The binder, a nanobody, covered a surface built from strands, loops and a stretch of helix, where methionines and phenylalanines lay among charged side chains. That surface belonged to the target, an Activator of Hsp90 ATPase homologue 1/2-like C-terminal domain-containing protein from unclassified Mycoplasmatota. Every structure and outcome described here was predicted by computation, and none was measured experimentally.

Target sequence: MMKYKVDLLIDAPIEDVFELYTTQEHFENWEIGLKRIESEVLDIFSKDSVSYLIFDNHGQEMKMKMTIKDKIEPDYLDVVYEVAGAYNRCKNKFFQENGQTLWVMDVEFVFDKDMGIPIERFIEKTKSGMDIFKHYVIEQQMKK

Starting nanobody: EVQLVESGGGLVQAGGSLRLSCVASGITHDLYIMAWYRQPPGNERDWVATILFNIILYADSVKGRFTVSRDNAKNTLYLQMNSLEPEDTATYYCWDAQLDIWGQGTLVTVSS

Folding the sequences together gives this model.
Amino acid sequence: MMKYKVDLLIDAPIEDVFELYTTQEHFENWEIGLKRIESEVLDIFSKDSVSYLIFDNHGQEMKMKMTIKDKIEPDYLDVVYEVAGAYNRCKNKFFQENGQTLWVMDVEFVFDKDMGIPIERFIEKTKSGMDIFKHYVIEQQMKK
Amino acid sequence: EVQLVESGGGLVQAGGSLRLSCVASGITHDLYIMAWYRQPPGNERDWVATILFNIILYADSVKGRFTVSRDNAKNTLYLQMNSLEPEDTATYYCWDAQLDIWGQGTLVTVSS
Repeated sequence: MMKYKVDLLIDAPIEDVFELYTTQEHFENWEIGLKRIESEVLDIFSKDSVSYLIFDNHGQEMKMKMTIKDKIEPDYLDVVYEVAGAYNRCKNKFFQENGQTLWVMDVEFVFDKDMGIPIERFIEKTKSGMDIFKHYVIEQQMKK
Repeated sequence: EVQLVESGGGLVQAGGSLRLSCVASGITHDLYIMAWYRQPPGNERDWVATILFNIILYADSVKGRFTVSRDNAKNTLYLQMNSLEPEDTATYYCWDAQLDIWGQGTLVTVSS
């Protein structure tokens, strides 16, 4: 089991950040490699919803199960991502800080087999993904 | 019976390139978590790269020089190795996480 925490400051109000993070249309625009979402619910970010994310993973489709464990507007989203052999839970907390938003992500990975991968590689990848969303938020703010 | 077979190793001069293949046969599951490892002569097996979820993770020593890809139609995992250095000399193994199985390995020798 691997656990770590990453945080990031976003120059936007908490309500704007949370809406962009929890809106399917926006998620489909900023999440790199996402091709489509298969779901039986209208709001894929509603509590207890289960959806399947279909990615273009280096020339091949990869299907990942997404489960929303909890959602508390405007400041909390608890999400589980799963493929065969791996479990990833991300607890997203958002804090309003003087017109900006502090985004804190508590990350847990559980693997069926130990892969010997340094935790720093996971931290780097998580921060890279968070930076992508931050950039998207700033772009959306500029359109207002 | 599930097997992983690596190929593409050989002797190459420093600065050169090789592409390794890992062909999976008898597979009854999706190949979502697979990895490359290497064992330098007289040393322990080192992690090289892993495909995991929708991401690929690389060891610092190979980042920017090695690229993992796959072709699901051929059940094949690839390791493209560029700008090879003598320190890359090793037996390279592919690994499937779900079954915890290894290939027999393919030797790469990088001469200076």

Residues are numbered sequentially along each chain, not by an antibody scheme. Each mutant was made from, and compared with, the parent: the best design up to that point.

## Mutant 1

Changing phenylalanine 53 to tyrosine in CDR2 was predicted to destabilize the complex. Phe53 had lain against a largely hydrophobic patch including the target's Met64, Val83 and Phe109. The mutant could not be placed reliably, but the added hydroxyl may have been too bulky or polar for that site.

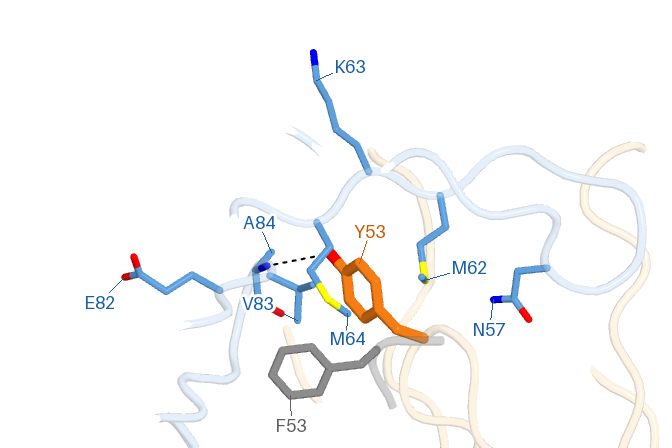
Phenylalanine 53 to tyrosine near the target's Met62, Met64 and Val83, with the old side chain gray, the new one orange and target residues blue. Here and below, any dashes link polar atoms that lie close in one sampled model; the discussion ignores those that don't recur across predictions.

## Mutant 2

Leucine 57 to asparagine, also in CDR2, gave a large predicted loss. Leu57 had touched the target's Ile117, Phe122 and Lys125. No dependable pose emerged; a short polar amide was presumably a poor partner for these nonpolar surfaces.

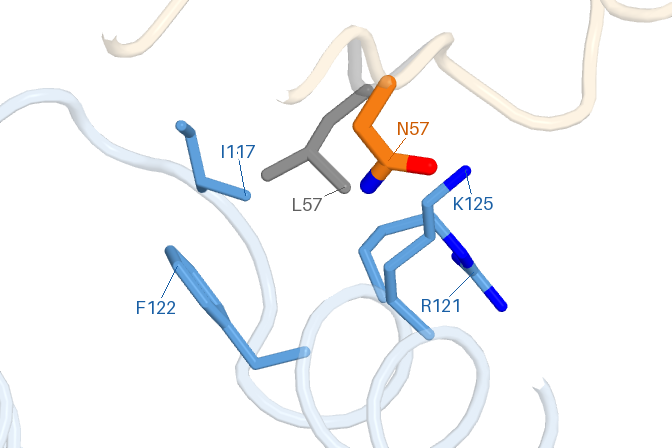
Leucine 57 to asparagine, overlaid on the parent's pose, with target Ile117, Arg121, Phe122 and Lys125.

## Mutant 3

Tyrosine 32 to methionine in CDR1 left predicted stability about the same. Methionine kept the contact with the target's Met62 and gave up Val83, suggesting that the ring was dispensable in this parent.

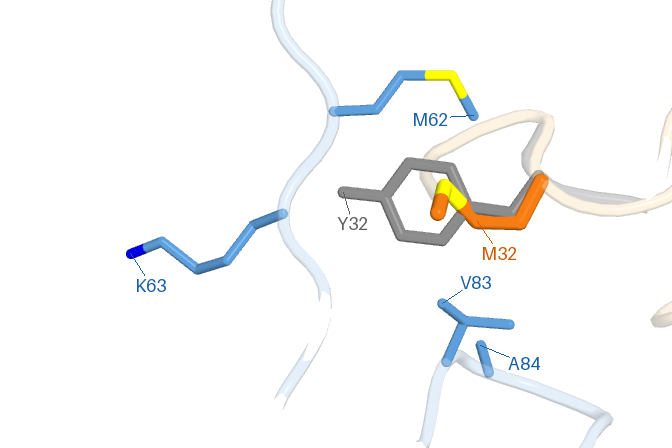
Tyrosine 32 to methionine beside target Met62 and Val83.

## Mutant 4

Together, leucine 57 to phenylalanine and alanine 97 to phenylalanine were predicted to stabilize the complex greatly. Phe57 kept leucine's partners and added the target's Arg121. In CDR3, Ala97 had only grazed the target's Lys113, whereas Phe97 spread across Gly85, Phe111, Asp112, Lys113 and Met115. Both rings probably filled unused space, though their contributions could not be separated. The binder's Ile33 lost its packing, and its Phe53 gained neighbors. This mutant became the parent.

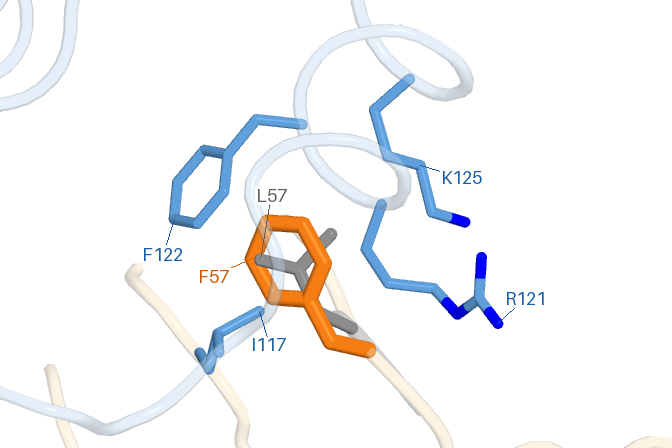
Leucine 57 to phenylalanine among target Ile117, Arg121, Phe122 and Lys125.

## Mutant 5

Phenylalanine 97 to leucine with aspartate 100 to glutamate, both in CDR3, brought a large predicted loss. Leu97 reached only the target's Gly85 and Lys113. Glu100 formed a salt bridge to that lysine, which apparently could not make up for the missing ring.

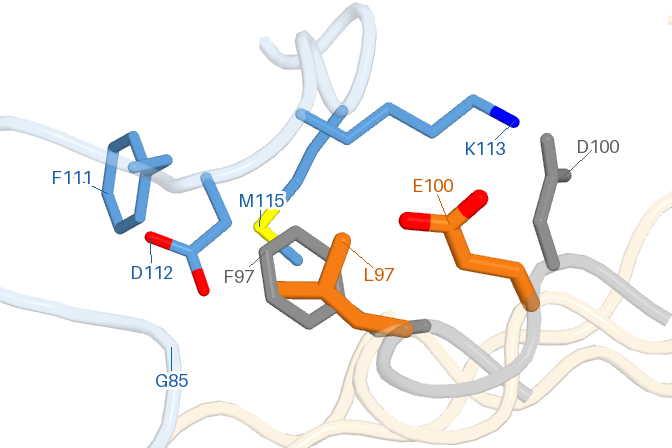
Phenylalanine 97 to leucine and aspartate 100 to glutamate near target Phe111, Lys113 and Met115.

## Mutant 6

Isoleucine 56 to valine in CDR2 was predicted to be roughly neutral. Ile56 had hydrogen-bonded through its backbone to the target's Lys125, while Val56 made no lasting contact. That bond seemed to matter little.

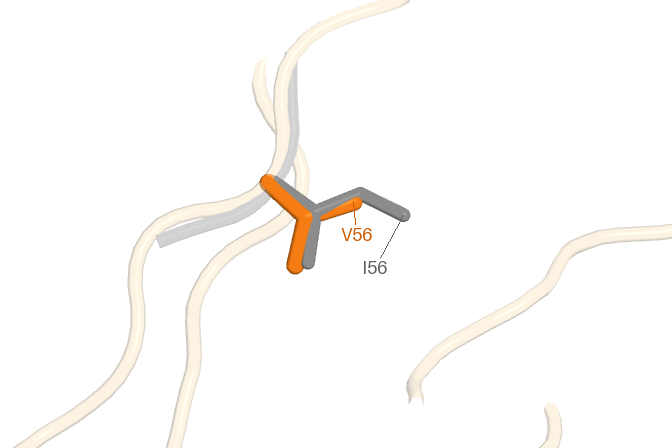
Isoleucine 56 to valine, with no target residue near enough to draw.

## Mutant 7

Phenylalanine 97 to isoleucine plus glutamine 98 to leucine was predicted to destabilize the complex severely. The parent had the broad Phe97 contact and a backbone hydrogen bond from Gln98 to the target's Lys113; the mutant had no trustworthy pose. Removal of the ring was again a plausible cause, but was not tested alone.

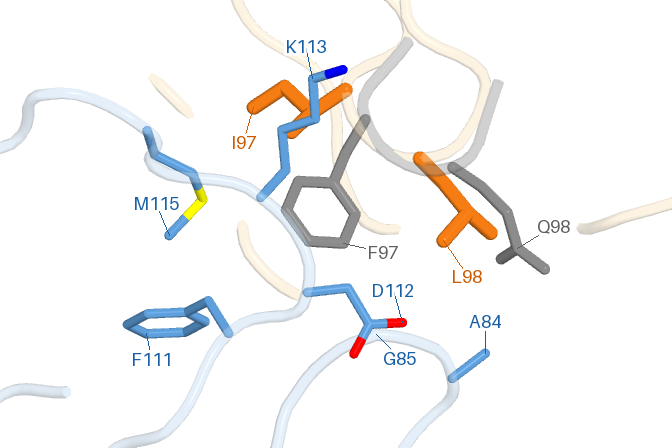
Phenylalanine 97 to isoleucine and glutamine 98 to leucine near target Ala84, Phe111 and Lys113.

## Mutant 8

A predicted loss followed histidine 29 to tyrosine in CDR1. Neither side chain touched the target consistently, and the contacts offered no explanation.

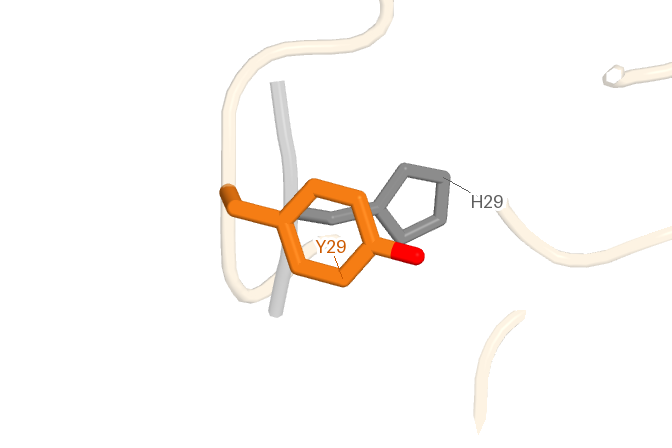
Histidine 29 to tyrosine, with no target residue in drawing range.

## Mutant 9

Tyrosine 32 to aspartate, phenylalanine 57 to tyrosine and tryptophan 95 to serine jointly gave a predicted loss. Tyr57 kept all of phenylalanine's partners. Asp32, however, gave up packing on the target's Met62 and Val83 and a hydrogen bond to its Lys63 backbone, while Ser95 in CDR3 no longer reached the target's Met115. These two smaller, polar replacements were the likelier causes.

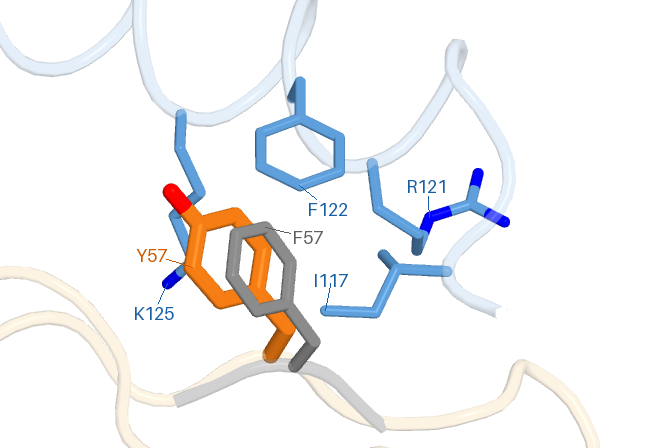
Phenylalanine 57 to tyrosine with target Ile117, Arg121, Phe122 and Lys125.

## Mutant 10

On its own, phenylalanine 57 to isoleucine was predicted to destabilize the complex greatly. Ile57 retained the target's Arg121 but lost Ile117, Phe122 and Lys125. Since leucine had reached those residues, hydrophobicity alone seemed insufficient: a side chain branching next to the backbone may have been the wrong shape.

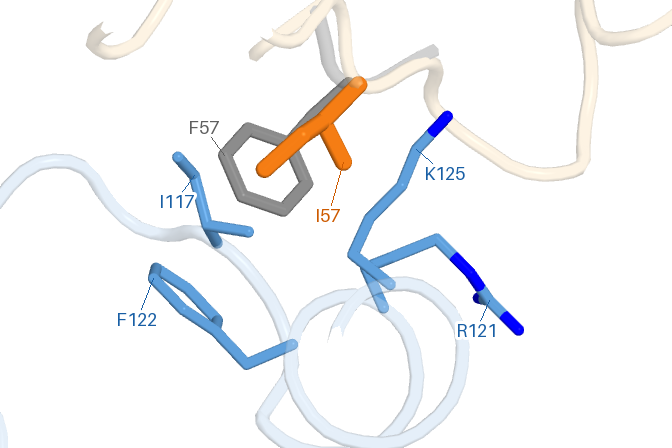
Phenylalanine 57 to isoleucine facing target Ile117, Arg121, Phe122 and Lys125.

## Mutant 11

Combining tyrosine 32 to valine, phenylalanine 57 to isoleucine and aspartate 100 to tryptophan produced a large predicted loss. The pose was too uncertain to read contacts from. Ile57 had already been costly alone, so little could be learned about the other mutations.

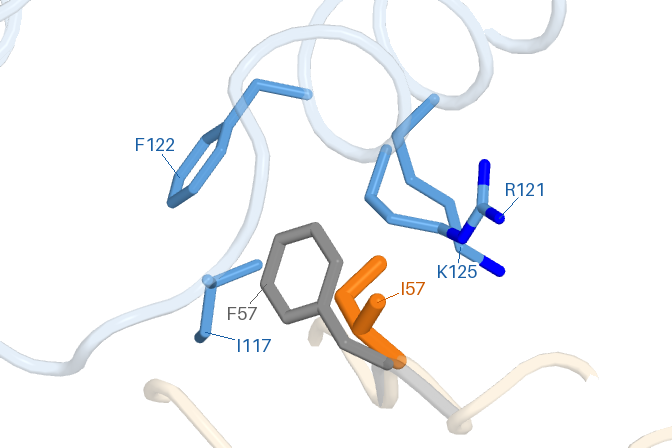
Phenylalanine 57 to isoleucine, superimposed on the parent's pose, near target Ile117, Arg121, Phe122 and Lys125.

## Mutant 12

Aspartate 100 to tyrosine was predicted to destabilize the complex sharply. Tyr100 still lay against the target's Lys113, but the binder's Phe97 came away from target Gly85, Phe111 and Asp112. The bulky ring may have displaced CDR3, and it also removed a negative charge beside the lysine.

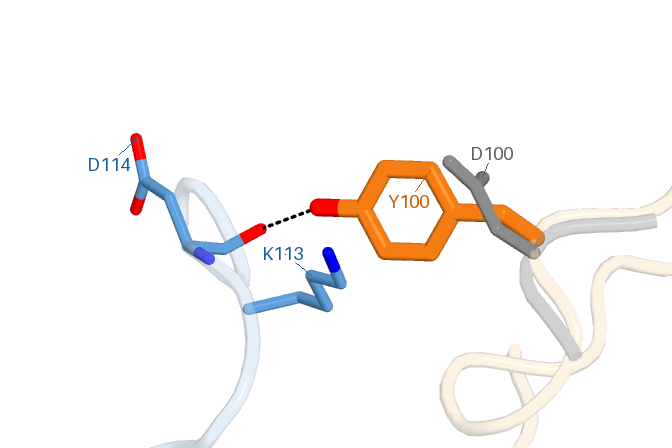
Aspartate 100 to tyrosine next to target Lys113 and Asp114.

## Mutant 13

With tyrosine 58 to tryptophan in CDR2, the predicted loss was large. Tyr58 had only brushed the target's Arg121, whereas Trp58 hydrogen-bonded to it through the backbone. Contacts were gained elsewhere too, leaving the loss unexplained.

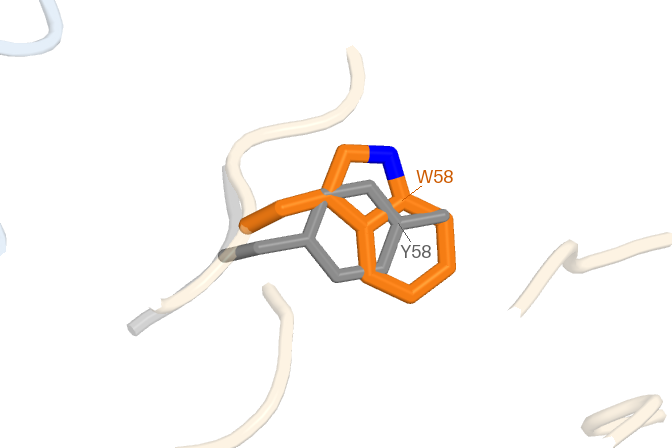
Tyrosine 58 to tryptophan, with no target residue close enough to show.

## Mutant 14

Aspartate 30 to valine, phenylalanine 53 to valine and asparagine 54 to histidine together gave a predicted gain. In CDR1, Val30 met the target's Met62, where aspartate had made no stable contact. Val53 kept the target's Phe55, Met62, Met64 and Val83, losing only Lys63, and His54 settled against Phe55, which asparagine had merely skimmed. Nonpolar coverage probably improved, though no single mutation could be credited. All three were carried forward.

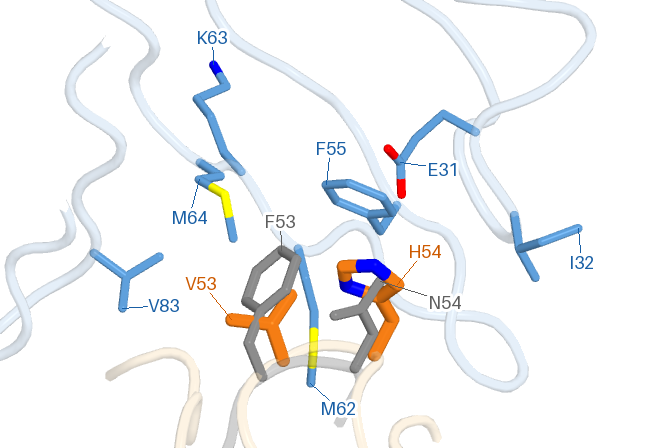
Phenylalanine 53 to valine and asparagine 54 to histidine near target Phe55, Met62, Met64 and Val83.

## Mutant 15

Isoleucine 33 to leucine, leucine 52 to isoleucine and tyrosine 58 to phenylalanine were predicted to destabilize the complex markedly. Leu33 gained packing on the target's Gly85 and Ala86, Ile52 added Met115 and Phe122 to Phe111, and Phe58 stayed marginal. Meanwhile the binder's Phe97 lost target Phe111, Asp112 and its backbone hydrogen bond to Lys113. The new packing may have come at that ring's expense.

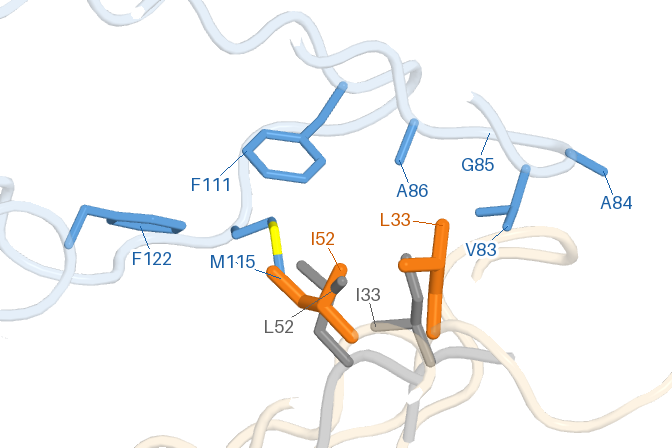
Leucine 52 to isoleucine and isoleucine 33 to leucine near target Gly85, Ala86, Phe111, Met115 and Phe122.

## Mutant 16

Leucine 31 to arginine in CDR1 was predicted to stabilize the complex. Both side chains only grazed the target, so any effect was probably indirect. The binder's Asn72 gained a hydrogen bond to the target's His58 backbone, and its Trp95 reached target Lys113, although other contacts lapsed. This became the new parent.

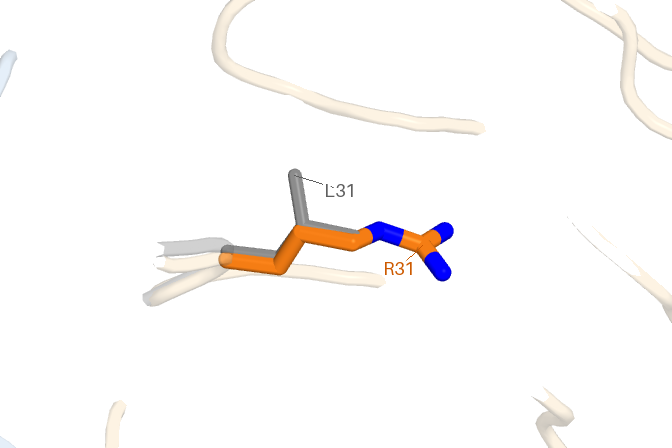
Leucine 31 to arginine, with no target residue near enough to appear.

## Mutant 17

Leucine 52 to valine, phenylalanine 57 to arginine and tyrosine 58 to serine caused a large predicted loss. No reliable pose was found. Valine shortened a side chain that had touched the target's Phe111, and Arg57 would have brought positive charge near target Arg121 and Lys125; either could have contributed.

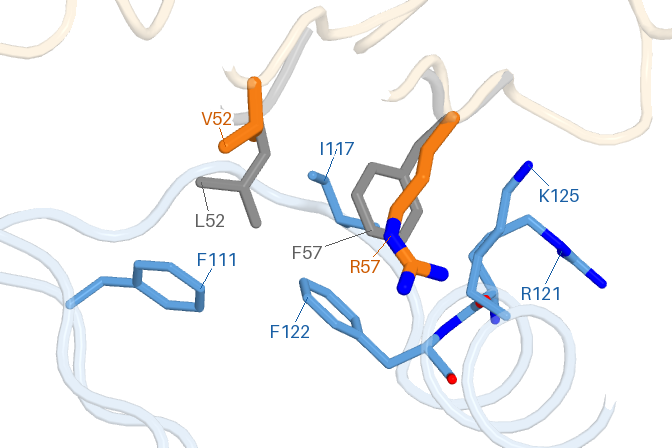
Phenylalanine 57 to arginine and leucine 52 to valine, overlaid on the parent's pose, with target Phe111, Arg121, Phe122 and Lys125.

## Mutant 18

Isoleucine 56 to glutamate yielded a predicted gain. The backbone hydrogen bond to the target's Lys125 persisted, and the binder's Val30 and Val53 picked up packing on target Met62 and Phe55, respectively, while hydrogen bonds around target Asn57 and His58 rearranged. A negative charge may have suited the nearby lysine, but no salt bridge appeared. The mutation was kept.

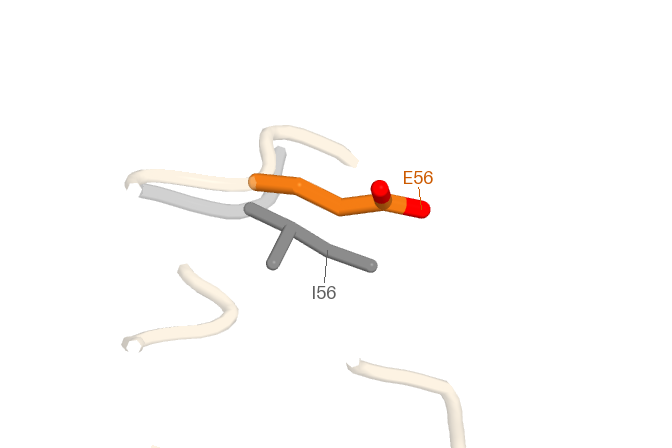
Isoleucine 56 to glutamate, with no target residue within drawing distance.

## The final design

Mutant 18 was the best overall, a large predicted gain over the start, with a confidently modelled interface. It carried Val30, Arg31, Val53, His54, Glu56, Phe57 and Phe97.

Final nanobody: EVQLVESGGGLVQAGGSLRLSCVASGITHVRYIMAWYRQPPGNERDWVATILVHIEFYADSVKGRFTVSRDNAKNTLYLQMNSLEPEDTATYYCWDFQLDIWGQGTLVTVSS

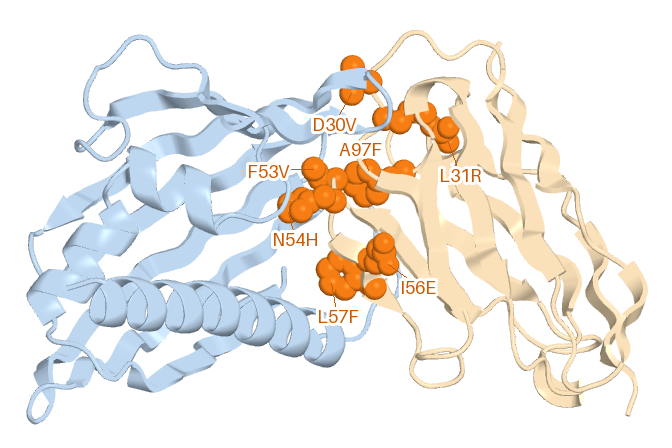
The final complex, with the target pale blue, the binder pale orange and side chains differing from the start as orange spheres.

## What the target wanted

The predictions favored covering three patches. The target's Ile117, Arg121, Phe122 and Lys125 were best served by phenylalanine at binder position 57. The patch around target Gly85, Phe111, Lys113 and Met115 favored phenylalanine at 97, flanked by the binder's Trp95 and Asp100, although position 97 was never varied alone. The target's Phe55, Met62, Met64 and Val83 accepted compact nonpolar side chains at binder positions 30 and 53, alongside His54 and Tyr32.

At the margins, the predictions favored the binder's Arg31 and Glu56, for less certain reasons. In the final framework, Trp47 lay on target Ile117 and Pro118, while Asp60 and Lys63 formed salt bridges to target Arg121 and Glu124; these positions went untested.

The predictions argued against asparagine or isoleucine at binder position 57, tyrosine at 29, 53 or 100, and tryptophan at 58. They also disfavored every mutant that replaced Phe97 or pulled it away from the target's Phe111, even when new contacts formed elsewhere.